The binder covers a patch of a Bacteroidota flavin reductase where loops, strands and a short stretch of helix meet, and where aromatic rings lie among charged side chains. All structures and outcomes here are computed, with each change judged from a predicted complex and none measured.

Target sequence: MLKRLLKRSEYDALEQRYRTQYFNSIVGHKNICLIGTKDFQDRTNLAIFNSLVHIGSNPPLLGIIFRPDSVQRHTYENILSTKEYTVNLIAESDIAAAHQTAARYLREQSEFDQTGLDAEYLKGFHAPLVASSPIAIGVAFRNNIAIPLNGTNLVIGEVQWIKYPEEIVAPDGFADLTKAGIVGCIGLDAYTRGTLVQRFEYAKPDKPPRIKS

Starting binder sequence: SSNREEDENNFVGRLVYRFLEGESIDDYLESFRDVHPNDSDYIIDFILALLEKVMEVSGSEANVERLVEVMKKYFTPEQVQAALEEFRRRRQ

In the starting model, the binder's Phe11, Val12, Phe32, Tyr42, Asp45, Phe46 and Ala49 gather around target Phe40. The binder's third helix lies along target Glu77 to Lys83, while its Asn9 and Arg14 reach the target loop around Gly124.

Following Phe32Ile, in the third helix, the complex shows essentially unchanged predicted binding. Isoleucine keeps the contact with target Ser81 but no longer reaches Phe40, and binder Tyr42 loses its hydrogen bond to target Asp39. The other residues around Phe40 may make this ring dispensable. The starting sequence is retained.

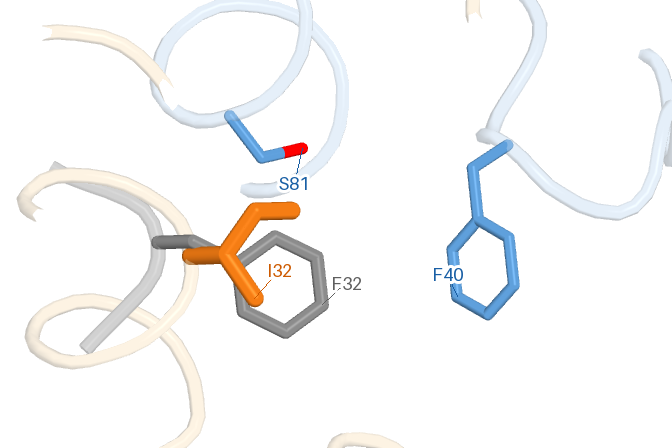
Phe32Ile near target Phe40 and Ser81, with the old side chain gray, the new one orange and target residues blue. The close-ups each come from a single predicted structure, whose polar contacts are dashed; the text goes by what most predictions agree on, which may be fewer bonds.

If Glu5Lys is made in the first helix, the binder is predicted to bind about equally well. Either side chain only grazes target Lys123, which may be why reversing the charge matters so little. Glu5 stays.

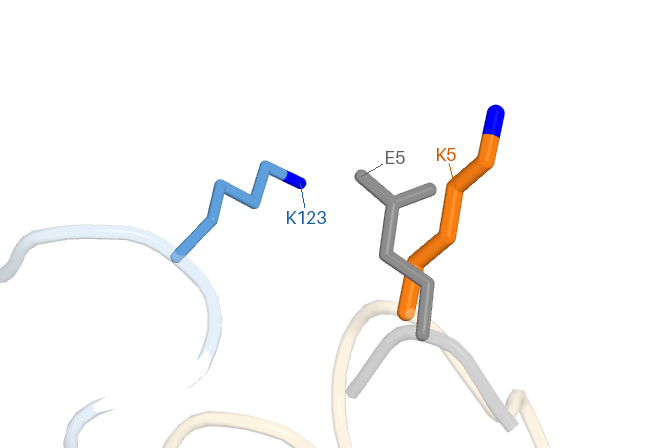
Glu5Lys beside target Lys123.

The Asp45Leu variant is predicted to bind more strongly than the best design so far. In the fourth helix, aspartate rests against target Phe40, whereas leucine only brushes Phe40 and Gln41; binder Tyr42 also gains a hydrogen bond to target Arg43. The benefit may come from removing a charge beside an aromatic ring, since leucine adds little packing. Leu45 is carried forward.

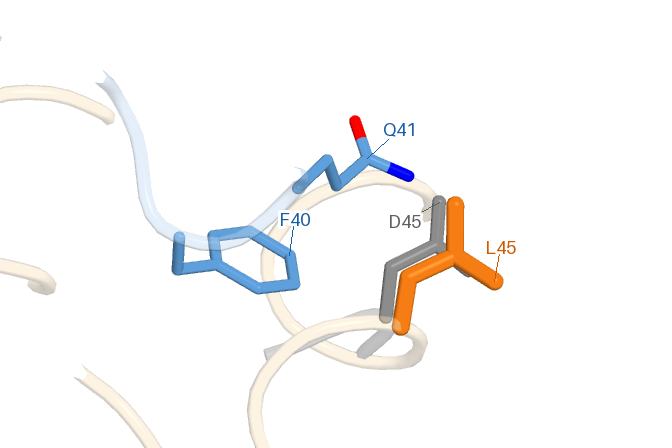
Asp45Leu with target Phe40 and Gln41.

Following Val12Ala and Tyr42Trp together, predicted binding is severely impaired, and the binder cannot be placed reliably. Both original residues lie against target Phe40, and Tyr42 also hydrogen-bonds to target Asp39 and Arg43. Shrinking one and enlarging the other may spoil the fit around the ring, but their effects cannot be separated. Both are discarded.

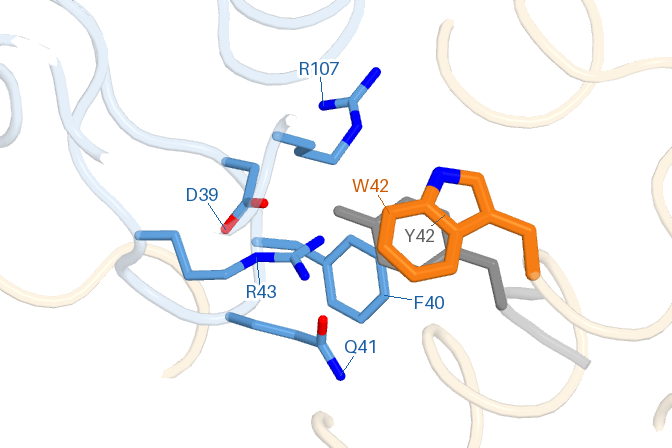
Tyr42Trp amid target Asp39, Phe40, Gln41, Arg43 and Arg107.

If Arg14Ser is made in the second helix, the binder is expected to bind about as well as before. Arginine forms a salt bridge with target Glu84 and a hydrogen bond to the Gly124 backbone, while serine makes no lasting contact. The links from binder Glu5 to target Lys123 and from binder Phe11 to target His126 also lose their salt bridge and backbone hydrogen bond, respectively. Exposed polar interactions compete with water and may contribute little overall. Arg14 is retained.

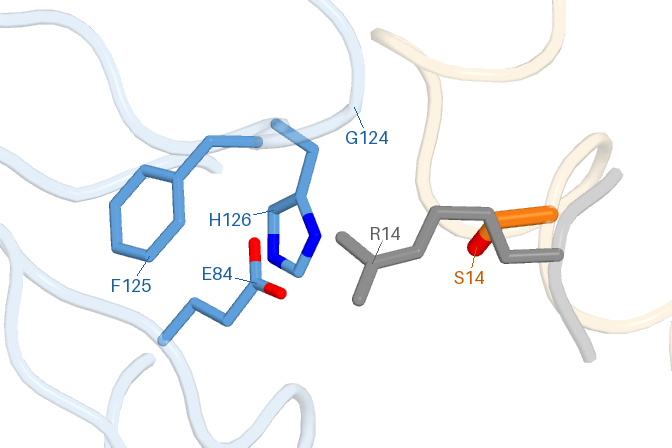
Arg14Ser near target Glu84, Gly124 and His126.

For Arg14Glu, predicted binding is weaker than that of the best design so far. Glutamate hydrogen-bonds to target His126, but puts a negative charge close to Glu84, and the backbone bond from binder Phe11 to His126 is lost. Since serine is tolerated, repulsion is a likelier cause than the missing salt bridge. The replacement is dropped.

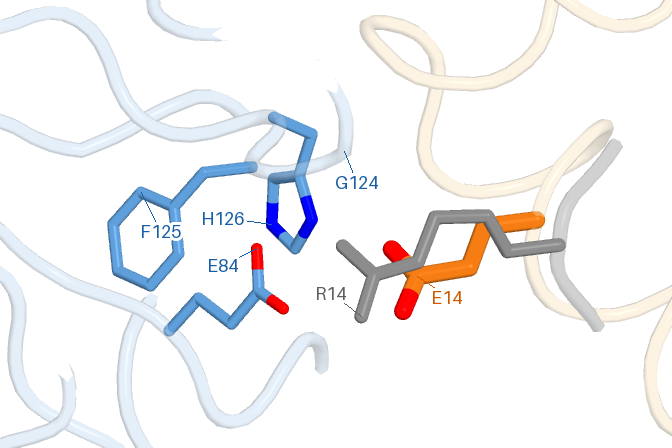
Arg14Glu near target Glu84 and His126.

Following Tyr28Gln, in the third helix, the complex shows impaired predicted binding. Tyrosine lies against target Lys83, where its ring can cover the lysine's hydrocarbon stem. The glutamine variant yields no dependable pose, so its contacts cannot be interpreted. Tyr28 stays.

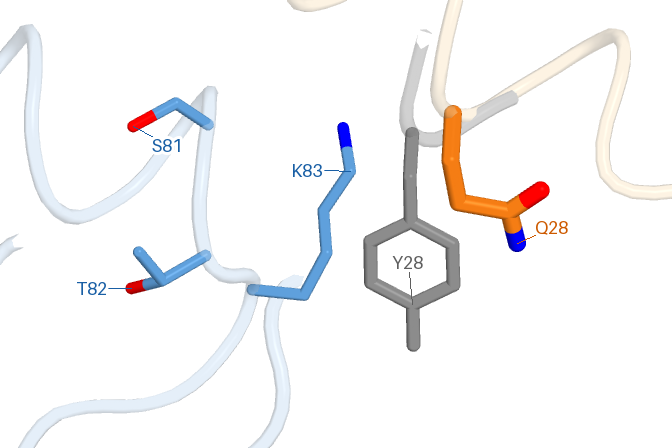
Tyr28Gln beside target Ser81, Thr82 and Lys83.

If Arg14Asp is made, the binder is predicted to bind worse. Aspartate gives up arginine's bonds to target Glu84 and Gly124 and finds no stable partner. Serine loses these bonds without penalty, so negative charge near Glu84 is again the plausible cause, although no direct contact shows it. Arginine remains.

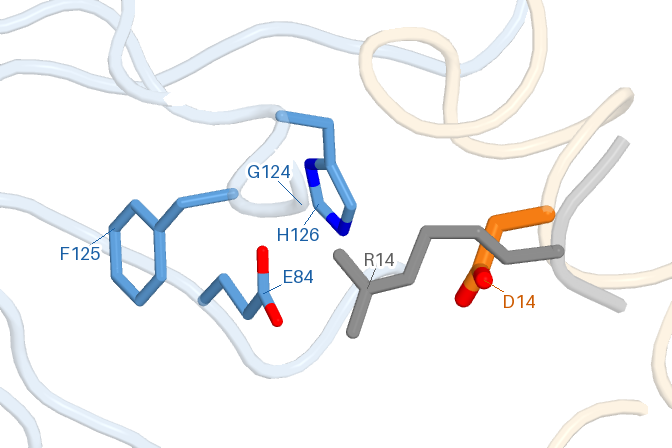
Arg14Asp near target Glu84 and Gly124.

The Tyr28Ile variant has weaker predicted binding than the best design so far. Isoleucine leaves target Lys83 and only skims Ser81. Binder Ser31 gains a hydrogen bond to the target Leu80 backbone, while binder Tyr42 loses its bond to target Arg43. Neither polar glutamine nor branched, nonpolar isoleucine substitutes for tyrosine, suggesting that the broad ring matters. It is kept.

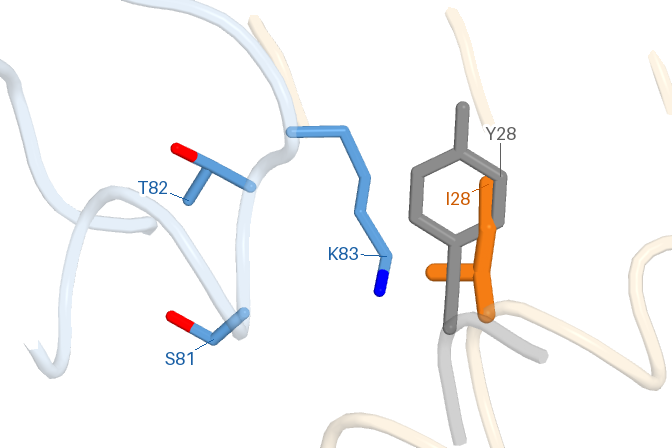
Tyr28Ile beside target Ser81 and Lys83.

Following Asn10Ser, in the loop after the first helix, predicted binding improves. Asparagine's hydrogen bond to target Asp42 gives way to glancing contacts with Lys38, Asp42 and His126. Binder Glu8 now rests on target Lys123, and binder Asn9 meets Tyr121 and bonds to the backbone of Leu122 instead of Gly124. The Glu5 salt bridge and Phe11 backbone bond disappear. The smaller side chain may let this segment settle better against the target loop. Ser10 is carried forward.

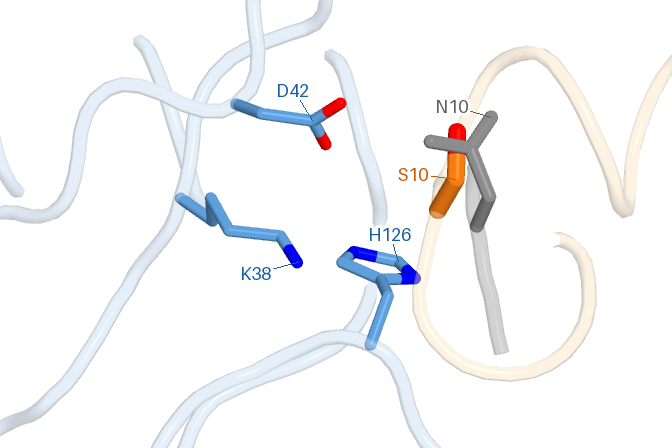
Asn10Ser with target Lys38, Asp42 and His126.

If His36Phe is made, in the loop after the third helix, the binder is predicted to bind better. Both rings lie on target Glu77, and the less polar phenylalanine may suit the hydrocarbon part of that side chain. Farther away, binder Glu8 gains a backbone-to-backbone hydrogen bond with target Gly124, so the benefit need not be local. Phe36 is adopted.

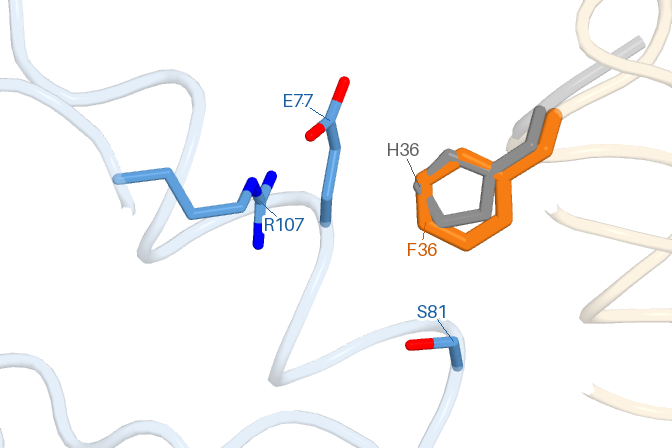
His36Phe near target Glu77, Ser81 and Arg107.

For Tyr42Phe, predicted binding falls below that of the best design so far. Either ring contacts target Phe40, but binder Glu8 loses a backbone bond to target Phe125. The deleted hydroxyl bonds to target Asp39 or Arg43 in earlier models, though not in the current best, so the local contacts do not fully explain the result. Tyr42 stays.

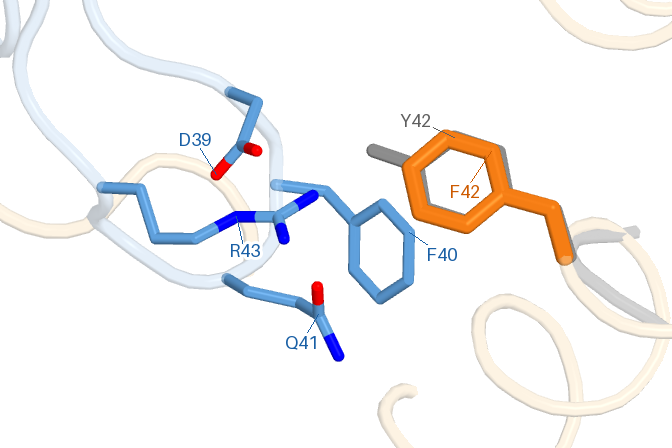
Tyr42Phe among target Asp39, Phe40, Gln41 and Arg43.

Following Asn9Met, in the first helix, the complex shows impaired predicted binding. Methionine preserves the backbone bond to target Lys38 and the packing on Tyr121, but lacks the amide that bonds to the backbone of Leu122 and Phe125. Binder Glu8 also loses its hold on target Lys123, Gly124 and Phe125. Asparagine appears to anchor this segment, and is retained.

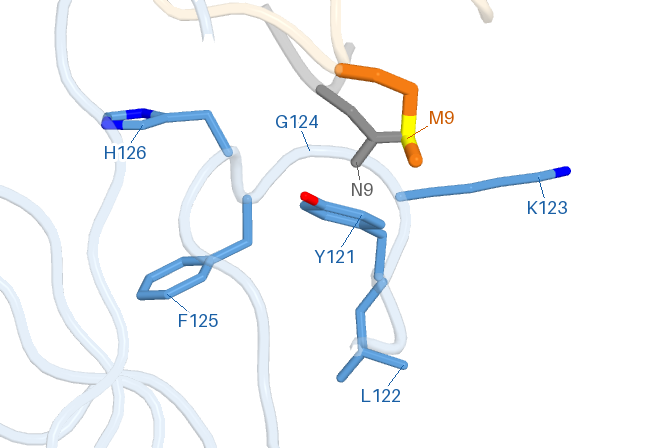
Asn9Met against the target segment from Tyr121 to His126.

If Glu5Asp and Ser24Asp are made together, the binder is expected to bind better. Neither position, one in the first helix and the other in a loop, touches the target consistently before or after. The contacts therefore offer no explanation, and neither replacement can be credited alone. Both are carried forward.

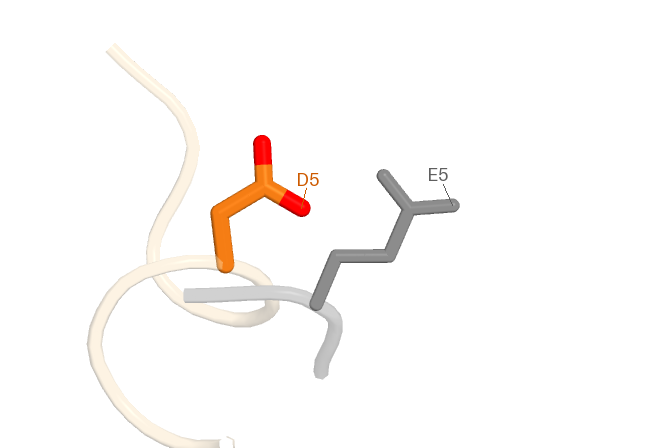
Glu5Asp, with no target residue close enough to be drawn.

The Phe11His variant, altered in the second helix, is predicted to bind more weakly than the best design so far. Histidine still meets target Phe40, Thr82 and His126. However, binder Glu8 loses its backbone bonds to target Gly124 and Phe125, and binder Arg14 loses a bond to target His126. A smaller, more polar ring may support this junction less well. Phe11 stays.

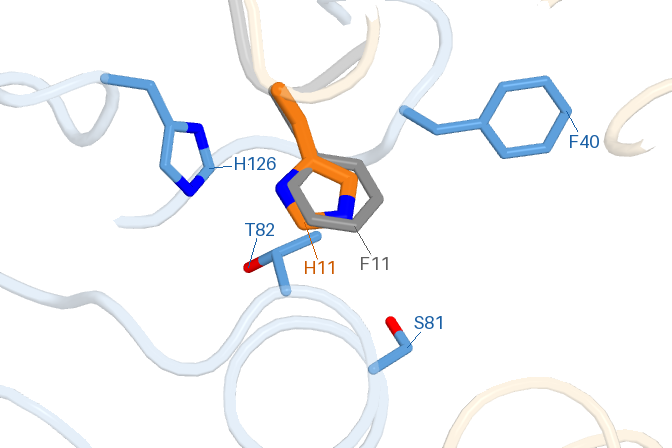
Phe11His among target Phe40, Thr82 and His126.

Following Ser31Thr, in the third helix, predicted binding is impaired. Threonine keeps the hydrogen bond to target Lys83, and binder Asp27 even gains a salt bridge to that lysine. The contacts do not account for the decline, though a side chain branched next to the backbone is generally less favorable in a helix. Ser31 is retained.

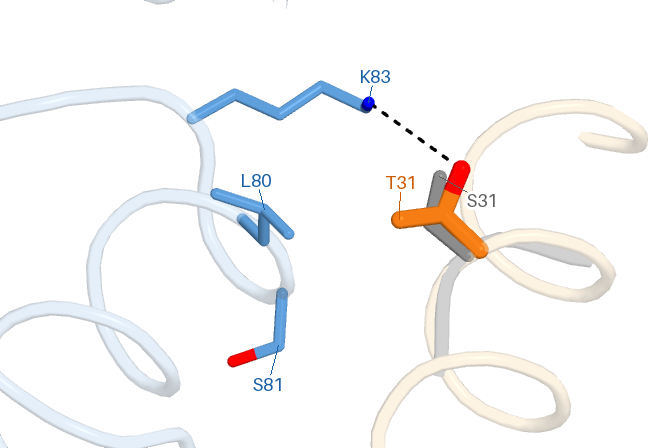
Ser31Thr beside target Leu80, Ser81 and Lys83.

The best design overall combines Glu5Asp, Asn10Ser, Ser24Asp, His36Phe and Asp45Leu. Its interface is modelled with confidence, and its predicted binding is far better than that of the starting binder.

Final binder sequence: SSNRDEDENSFVGRLVYRFLEGEDIDDYLESFRDVFPNDSDYIILFILALLEKVMEVSGSEANVERLVEVMKKYFTPEQVQAALEEFRRRRQ

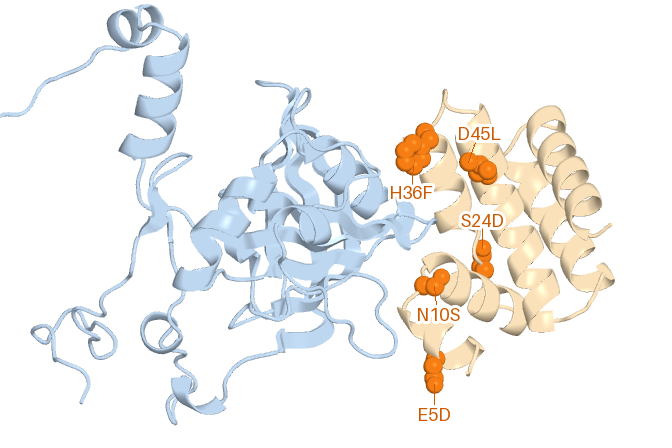
The whole final complex, with the target pale blue, the binder pale orange and side chains that differ from the start as orange spheres.

The predictions favor a binder that surrounds target Phe40 with largely nonpolar side chains, here Phe11, Val12, Phe32, Tyr42, Phe46 and Ala49. Phenylalanine is preferred to histidine at binder position 11, tyrosine to phenylalanine at 42, and leucine to aspartate at nearby 45, while position 32 tolerates isoleucine. Along the target's helix and adjoining loop, they favor binder Phe36 on Glu77, with aromatic Tyr28 and small Ser31 at Lys83.

The target loop from Tyr121 to His126 appears to want hydrogen bonds to its backbone, supplied by the binder's Glu8 backbone and Asn9 amide, with serine favored next door at position 10. The aspartates at binder positions 5 and 24 are supported only as a pair. The predictions argue against an acidic residue at binder position 14 facing target Glu84, a nonpolar substitute for Asn9, loss of the Tyr28 ring, threonine at 31, and combining alanine at 12 with tryptophan at 42.